# Minibinder variants against AlkR

The site on AlkR, an HTH-type transcriptional regulator from Actinomycetes, poses a mixed chemical problem. Its helices present aromatic and aliphatic side chains, bordered by arginines and a loop with exposed backbone. A binder has to cover the nonpolar surface while leaving polar groups with a partner or with access to water.

The target sequence, which may be one domain of the protein: MSRRSFARHFRSATGTSPHAWLRDQRLSLAEELLETTGLSIEQIATRVGYRHAAILREQFAARRGVSPSAYRRTFRRA

The starting design, a helical minibinder of 82 residues: MPKYTRWMLERGLKAIREGDFDLAEVVAKTMRSFKESLERYLEENPDLTEASRRMVEEAIETLAKAIAYVEEALREAKARAQ

A model of the two together, with the target as the first chain:
């Protein structure tokens, strides 16, 4: 792998800033918790580092296109 | 270990095994640059929740360990090549 290819892959994988990286980490953990636990949306918000469930709902919908509850129901229907 | 840090560590070690010390230096520098940006982010954002702060701190710690490992391996490989 070339030096340029490494730098490009790293930037793509980590995002371009600490803020964007942290947002992605919070939402990835929220997805995992929605899939694997029965924690409430409020409990998940706190666990992943949001101050309020409303923030998680907003950020999750913006990034994933559906509410946290709707996302969870997709896994429950299977 | 987060998959990004593991991937970077593996790439750096592979570069060292192949004698591509320039690539290994780039890998170490890239990890260090990102670690420093996370450290600055913590300083600039004192109002992070505890959970958010801990996520950032864990990434910093993991990067520090990976950087140290690659840099030591690189030093050893350069010494053998002399």
């Amino acid at each position: 792998m070339s030096r340029r290819s490494f730098a490009r892959h790293f930037r793509s994988a980590t995002g371009t800033s600490p803020h964007a990286w942290l947002r992605d980490q919070r939402l990835s953990l929220a997805e995992e918790l929605l899939e694997t636990t029965g924690l409430s949306i409020e409990q998940i918000a706190t666990r992943v580092g949001y101050r309020h469930a409303a923030i998680l709902r907003e950020q999750f919908a913006a990034r994933r296109g559906v509410s946290p509850s709707a996302y969870r129901r997709t896994f429950r229907r299977a | 270990m987060p998959k990004y840090t593991r991937w970077m560590l593996e790439r750096g070690l592979k570069a060292i095994r192949e004698g591509d010390f320039d690539l290994a230096e780039v890998v170490a520098k890239t990890m260090r640059s990102f670690k420093e940006s996370l450290e600055r982010y913590l300083e600039e954002n004192p109002d992070l929740t505890e959970a958010s702060r801990r996520m950032v701190e864990e990434a910093i710690e993991t990067l520090a360990k990976a950087i140290a490992y690659v840099e030591e391996a690189l030093r050893e490989a350069k010494a053998r090549a002399q």

All structures and changes in binding described here are computed, and none has been measured. Each step makes one mutation in the current lead, initially the starting design, and is judged against that lead.

## Step 1: Tyr41Gln

Tyr41Gln, in binder helix 2, sharply decreases predicted affinity. The tyrosine lies against target Pro18, His19 and Leu22 and hydrogen-bonds to His19, whereas the variant cannot be placed reliably on the target. Glutamine can also form hydrogen bonds, but probably cannot replace the broad surface of the ring. Tyr41 stays.

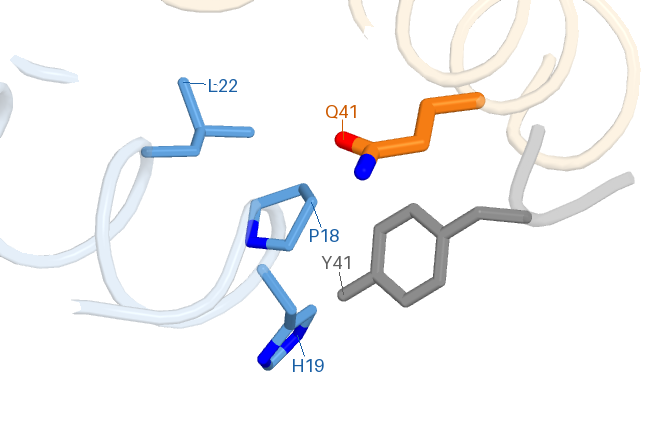
Tyr41Gln, with the old side chain in gray, the new one in orange, and target Pro18, His19 and Leu22 in blue. These views use one predicted model apiece and draw its polar contacts as dashes; some don't hold up in repeat predictions, and the text doesn't count them.

## Step 2: Ser52Asp

With Ser52Asp in helix 3, the design is expected to be a much weaker binder. The serine touches target Leu22 and hydrogen-bonds to Arg26 and the backbone of Gly49. Aspartate might seem a good partner for an arginine, yet no dependable bound structure emerges. A likely reason is that the larger carboxylate cannot donate a hydrogen bond as the hydroxyl can, and is costly to bury beside a leucine. The serine is retained.

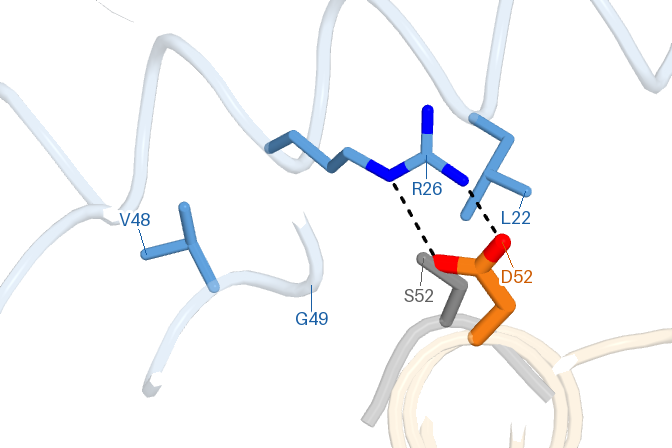
Ser52Asp beside target Leu22, Arg26, Val48 and Gly49.

## Step 3: Trp7Asp

Trp7Asp, in helix 1, leaves predicted affinity about the same. The tryptophan rests on target Met1, Phe6 and His9, while the aspartate makes no persistent contact with the target. This suggests that the indole adds little net benefit despite its size. With nothing gained, the current lead keeps Trp7.

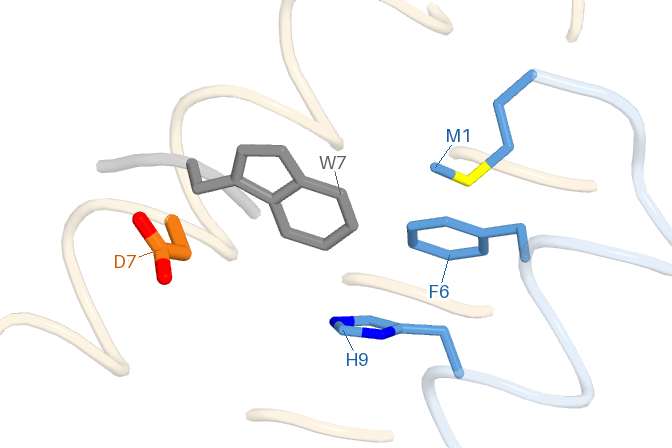
Trp7Asp with target Met1, Phe6 and His9.

## Step 4: Thr30Ile

Predicted affinity decreases with Thr30Ile in helix 2. Both side chains meet target Phe6 and Phe10, so the contacts alone do not explain the loss. Isoleucine replaces a hydroxyl with an ethyl group, which may be more bulk than fits comfortably beside these rings. The mutation is dropped.

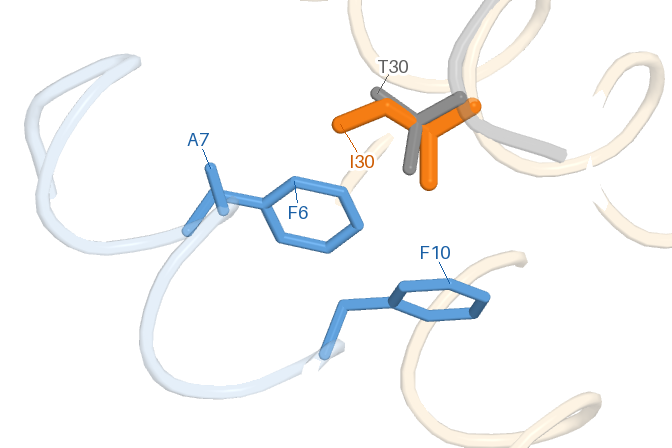
Thr30Ile near target Phe6, Ala7 and Phe10.

## Step 5: Leu23Lys

Leu23Lys, in helix 2, causes a large decrease in predicted affinity. The leucine lies against target Arg3, and the lysine variant has no well-defined binding position. An arginine offers nonpolar surface along its stem, which leucine can use without an electrostatic penalty. Lysine would bring like charges together, a plausible cause of the loss. Leu23 remains.

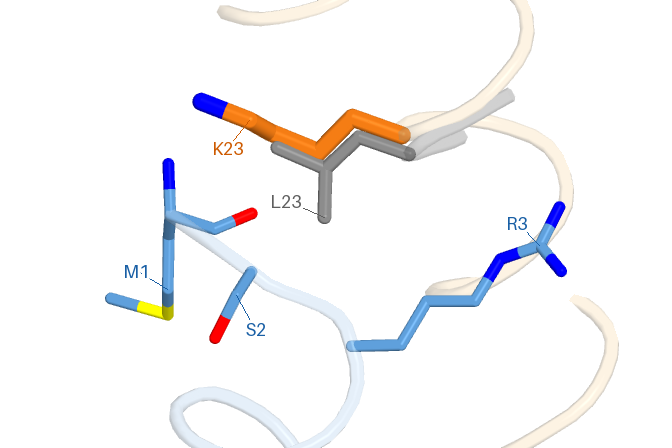
Leu23Lys alongside target Met1, Ser2 and Arg3.

## Step 6: Leu38Ala

The helix 2 mutation Leu38Ala is expected to give a far weaker binder. Leucine contacts the rings of target Pro18 and Trp21, and with alanine the modelled complex becomes uncertain. A lone methyl group presumably cannot fill the nonpolar space that leucine occupies. The current lead is unchanged.

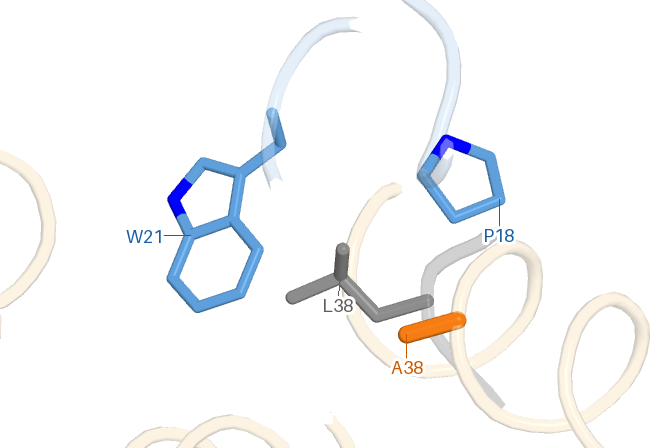
Leu38Ala with target Pro18 and Trp21.

## Step 7: Phe34Ile

Phe34Ile, a turn earlier in helix 2, decreases predicted affinity steeply. The phenylalanine joins target Phe10 and Trp21 in an aromatic cluster, while the variant yields no trustworthy arrangement. Isoleucine is also hydrophobic, but it is shorter and branches near the backbone, so reach and shape seem to matter here. Phe34 is kept.

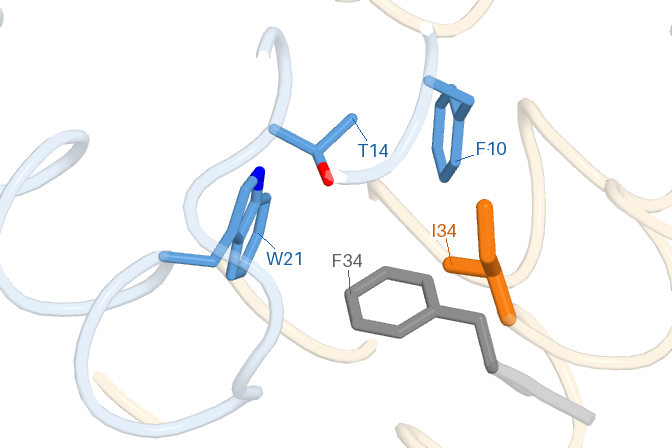
Phe34Ile among target Phe10, Thr14 and Trp21.

## Step 8: Arg11Gln

Arg11Gln, in helix 1, increases predicted affinity. Glutamine touches target Phe6, as arginine did, and the contacts shift elsewhere. Binder Tyr4 gains a hydrogen bond to target Trp21 and stops packing against Ala13, while binder Phe34 now reaches target Thr14.

Removing a positive charge near the target's arginine-rich first helix may ease repulsion and let the binder settle differently. The Gln11 variant becomes the current lead.

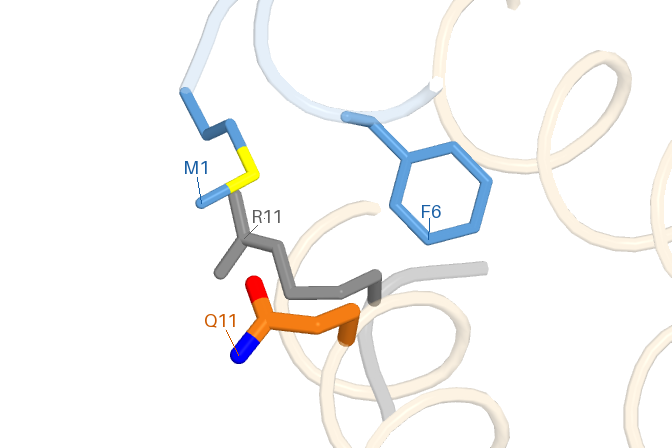
Arg11Gln next to target Met1 and Phe6.

## Step 9: Leu38Asn

With Leu38Asn, predicted affinity decreases greatly. Leucine's fit against target Pro18 and Trp21 gives way to a complex too uncertain to interpret. Asparagine is closer to leucine in shape than alanine is, but its amide is poorly matched to these rings. Together, the two variants suggest that the position needs both bulk and nonpolar character. The leucine stays.

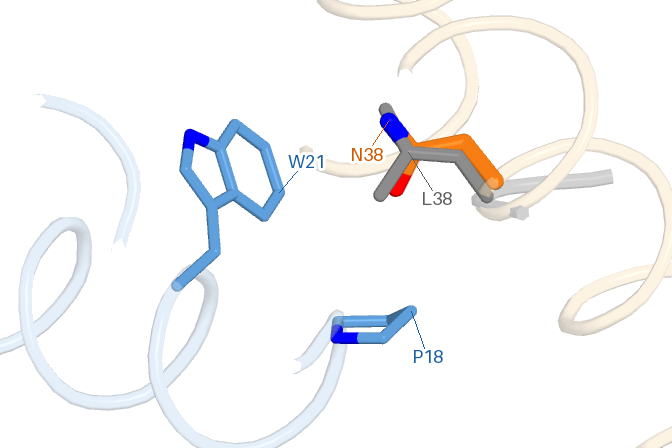
Leu38Asn, superimposed on the earlier design's pose, with target Pro18 and Trp21.

## Step 10: Leu38Ile

Leu38Ile makes no appreciable difference to predicted affinity. Isoleucine preserves the contacts with target Pro18 and Trp21, and binder Val56 now also touches that tryptophan. Set beside alanine and asparagine, this suggests that sufficient hydrocarbon volume matters more here than the exact branching. The current lead retains Leu38.

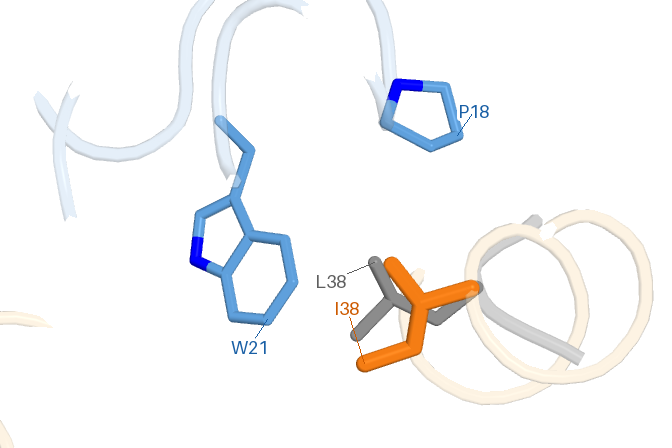
Leu38Ile beside target Pro18 and Trp21.

## Step 11: Thr49Asp

Thr49Asp, in the loop between helices 2 and 3, is expected to make a much weaker binder. The threonine sits against target Gly49 and Arg51 and hydrogen-bonds to the glycine's backbone. Aspartate still touches Gly49 and forms a salt bridge with target Arg26, but gives up the backbone bond and the Arg51 contact.

The effects spread. Binder Met55 picks up target Gln25, but hydrogen bonds disappear between binder Tyr4 and target Trp21, binder Tyr41 and target His19, and binder Ser52 and the target Gly49 backbone. The new charge pair apparently cannot repay these losses, and Thr49 is retained.

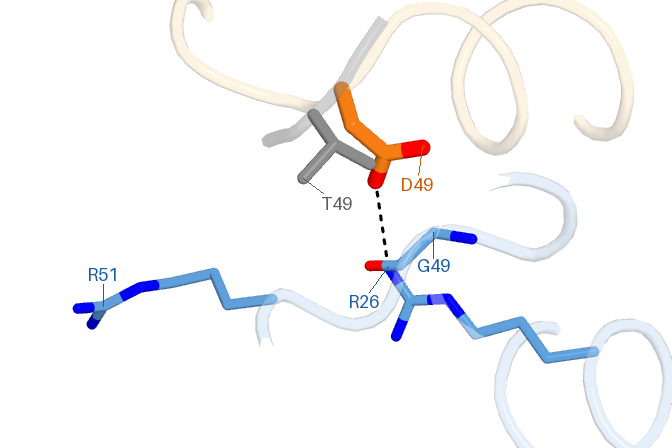
Thr49Asp with target Arg26, Gly49 and Arg51.

## Step 12: Tyr4Ile

Tyr4Ile, near the start of helix 1, is expected to make a stronger binder. In the current lead, tyrosine contacts target Thr14 and Trp21 and hydrogen-bonds to the latter. Isoleucine instead nestles against target Phe10, Ala13 and Thr14. Binder Pro2 now meets target Trp21, and binder Val26 gains contact with target Phe6.

The more compact side chain may allow closer nonpolar packing, worth more than the lost hydrogen bond. Ile4 is carried forward together with Gln11.

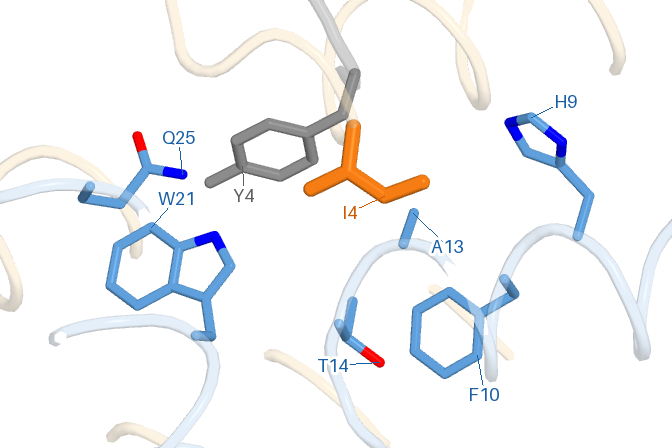
Tyr4Ile amid target His9, Phe10, Ala13, Thr14, Trp21 and Gln25.

## Step 13: Ala59Gly

Predicted affinity holds roughly steady with Ala59Gly in helix 3. Alanine rests on target Trp21, which glycine only grazes, and binder Met55 gains a contact with target Gln25. The methyl group seems to contribute little, or the new contact may offset its loss. The current lead keeps Ala59.

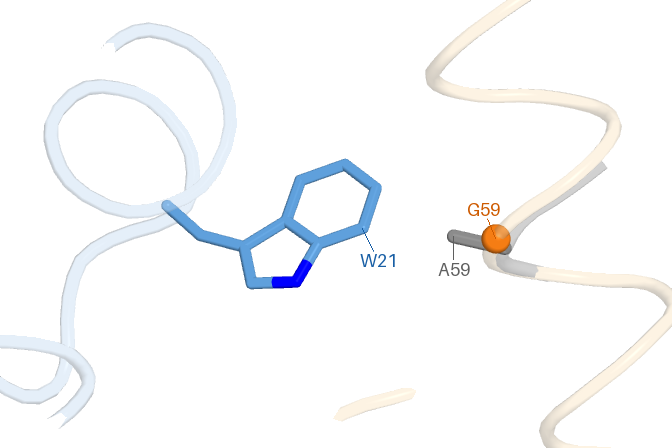
Ala59Gly near target Trp21.

## Step 14: Phe34Met

Phe34Met decreases predicted affinity. Methionine maintains the contacts with target Phe10 and Trp21 but loses Thr14. Its long, flexible chain may imitate phenylalanine better than isoleucine does, although those mutations are judged against different leads. Both results point to a preference for a broad, flat ring, and Phe34 remains.

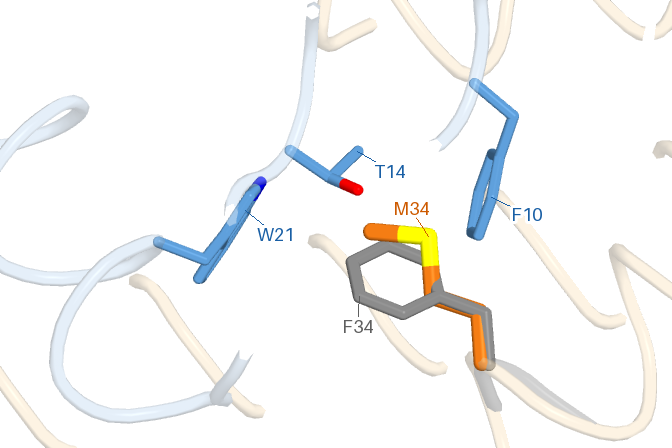
Phe34Met with target Phe10, Thr14 and Trp21.

## Step 15: Met8Ile

Met8Ile, in helix 1, is expected to give a weaker binder. Either residue contacts target Phe6 and Phe10, but with isoleucine, binder Pro2 loses target Trp21 and binder Ile4 loses target Phe10. Branching close to the backbone may displace the binder's N-terminal end, where the unbranched methionine can bend to fit. The mutation is not kept.

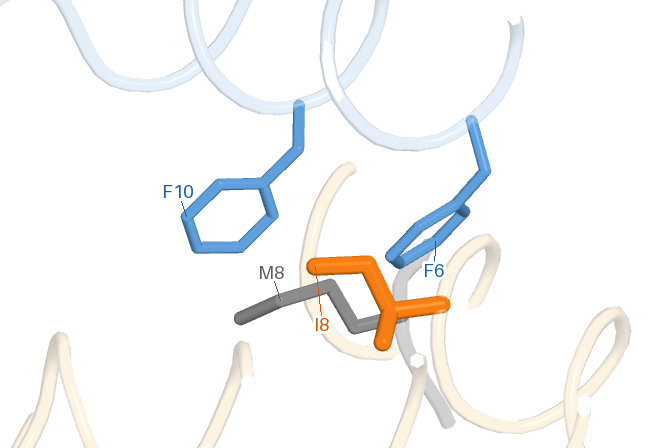
Met8Ile beside target Phe6 and Phe10.

## Step 16: Thr30Leu

With Thr30Leu, predicted affinity decreases. Leucine keeps threonine's contacts with target Phe6 and Phe10 and adds Ala7. However, binder Ile4 separates from target Phe10, binder Gln11 from target Met1, and binder Val26 from target Phe6. As with isoleucine at this position, extra bulk is a plausible cause, here apparently propping the surfaces apart. Thr30 stays.

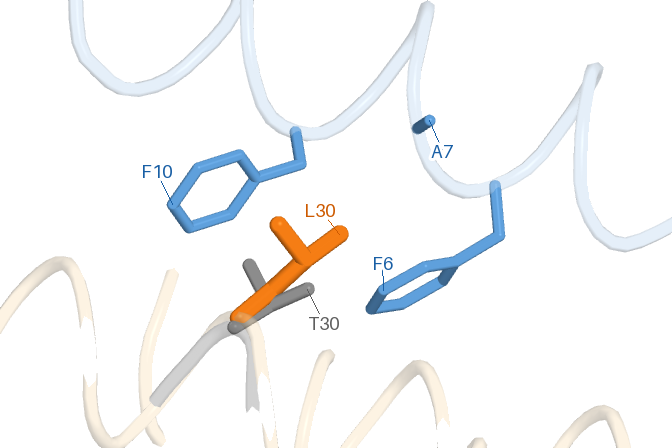
Thr30Leu alongside target Phe6, Ala7 and Phe10.

## The resulting design

The best design of the series carries Tyr4Ile and Arg11Gln, and is expected to be a much stronger binder than the starting design. Its interface is modelled with confidence.

Its sequence: MPKITRWMLEQGLKAIREGDFDLAEVVAKTMRSFKESLERYLEENPDLTEASRRMVEEAIETLAKAIAYVEEALREAKARAQ

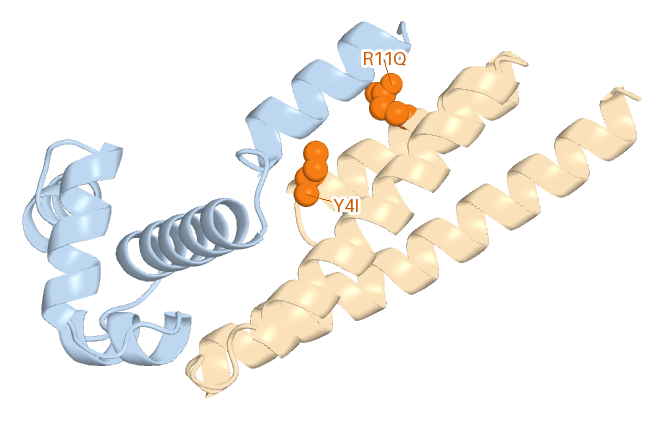
The whole final complex, with the target in pale blue, the binder in pale orange, and the side chains changed by Tyr4Ile and Arg11Gln as orange spheres.

## What AlkR wants from a binder

The predictions favor a closely fitted nonpolar core on binder helix 2. It has an aromatic ring at position 34 against target Phe10 and Trp21, leucine or isoleucine at 38 against target Pro18 and Trp21, and tyrosine at 41 to cover target Pro18 and Leu22 and hydrogen-bond to His19.

Around target Phe6 and Phe10, the preferred binder residues are a compact isoleucine at 4, a flexible methionine at 8, a neutral glutamine at 11 and a small threonine at 30, with leucine at 23 beside target Arg3. At the target's Gly49 loop, the predictions favor the small hydroxyl side chains of binder Thr49 and Ser52, which hydrogen-bond to its backbone. Binder positions 7 and 59 tolerate the substitutions tried.

The changes to avoid in the binder, as modelled, are positive charge at 11 or 23, aspartate at 49 or 52, larger aliphatic residues at 30, branching near the backbone at 8, loss of the ring at 34 or 41, and a tiny or polar side chain at 38.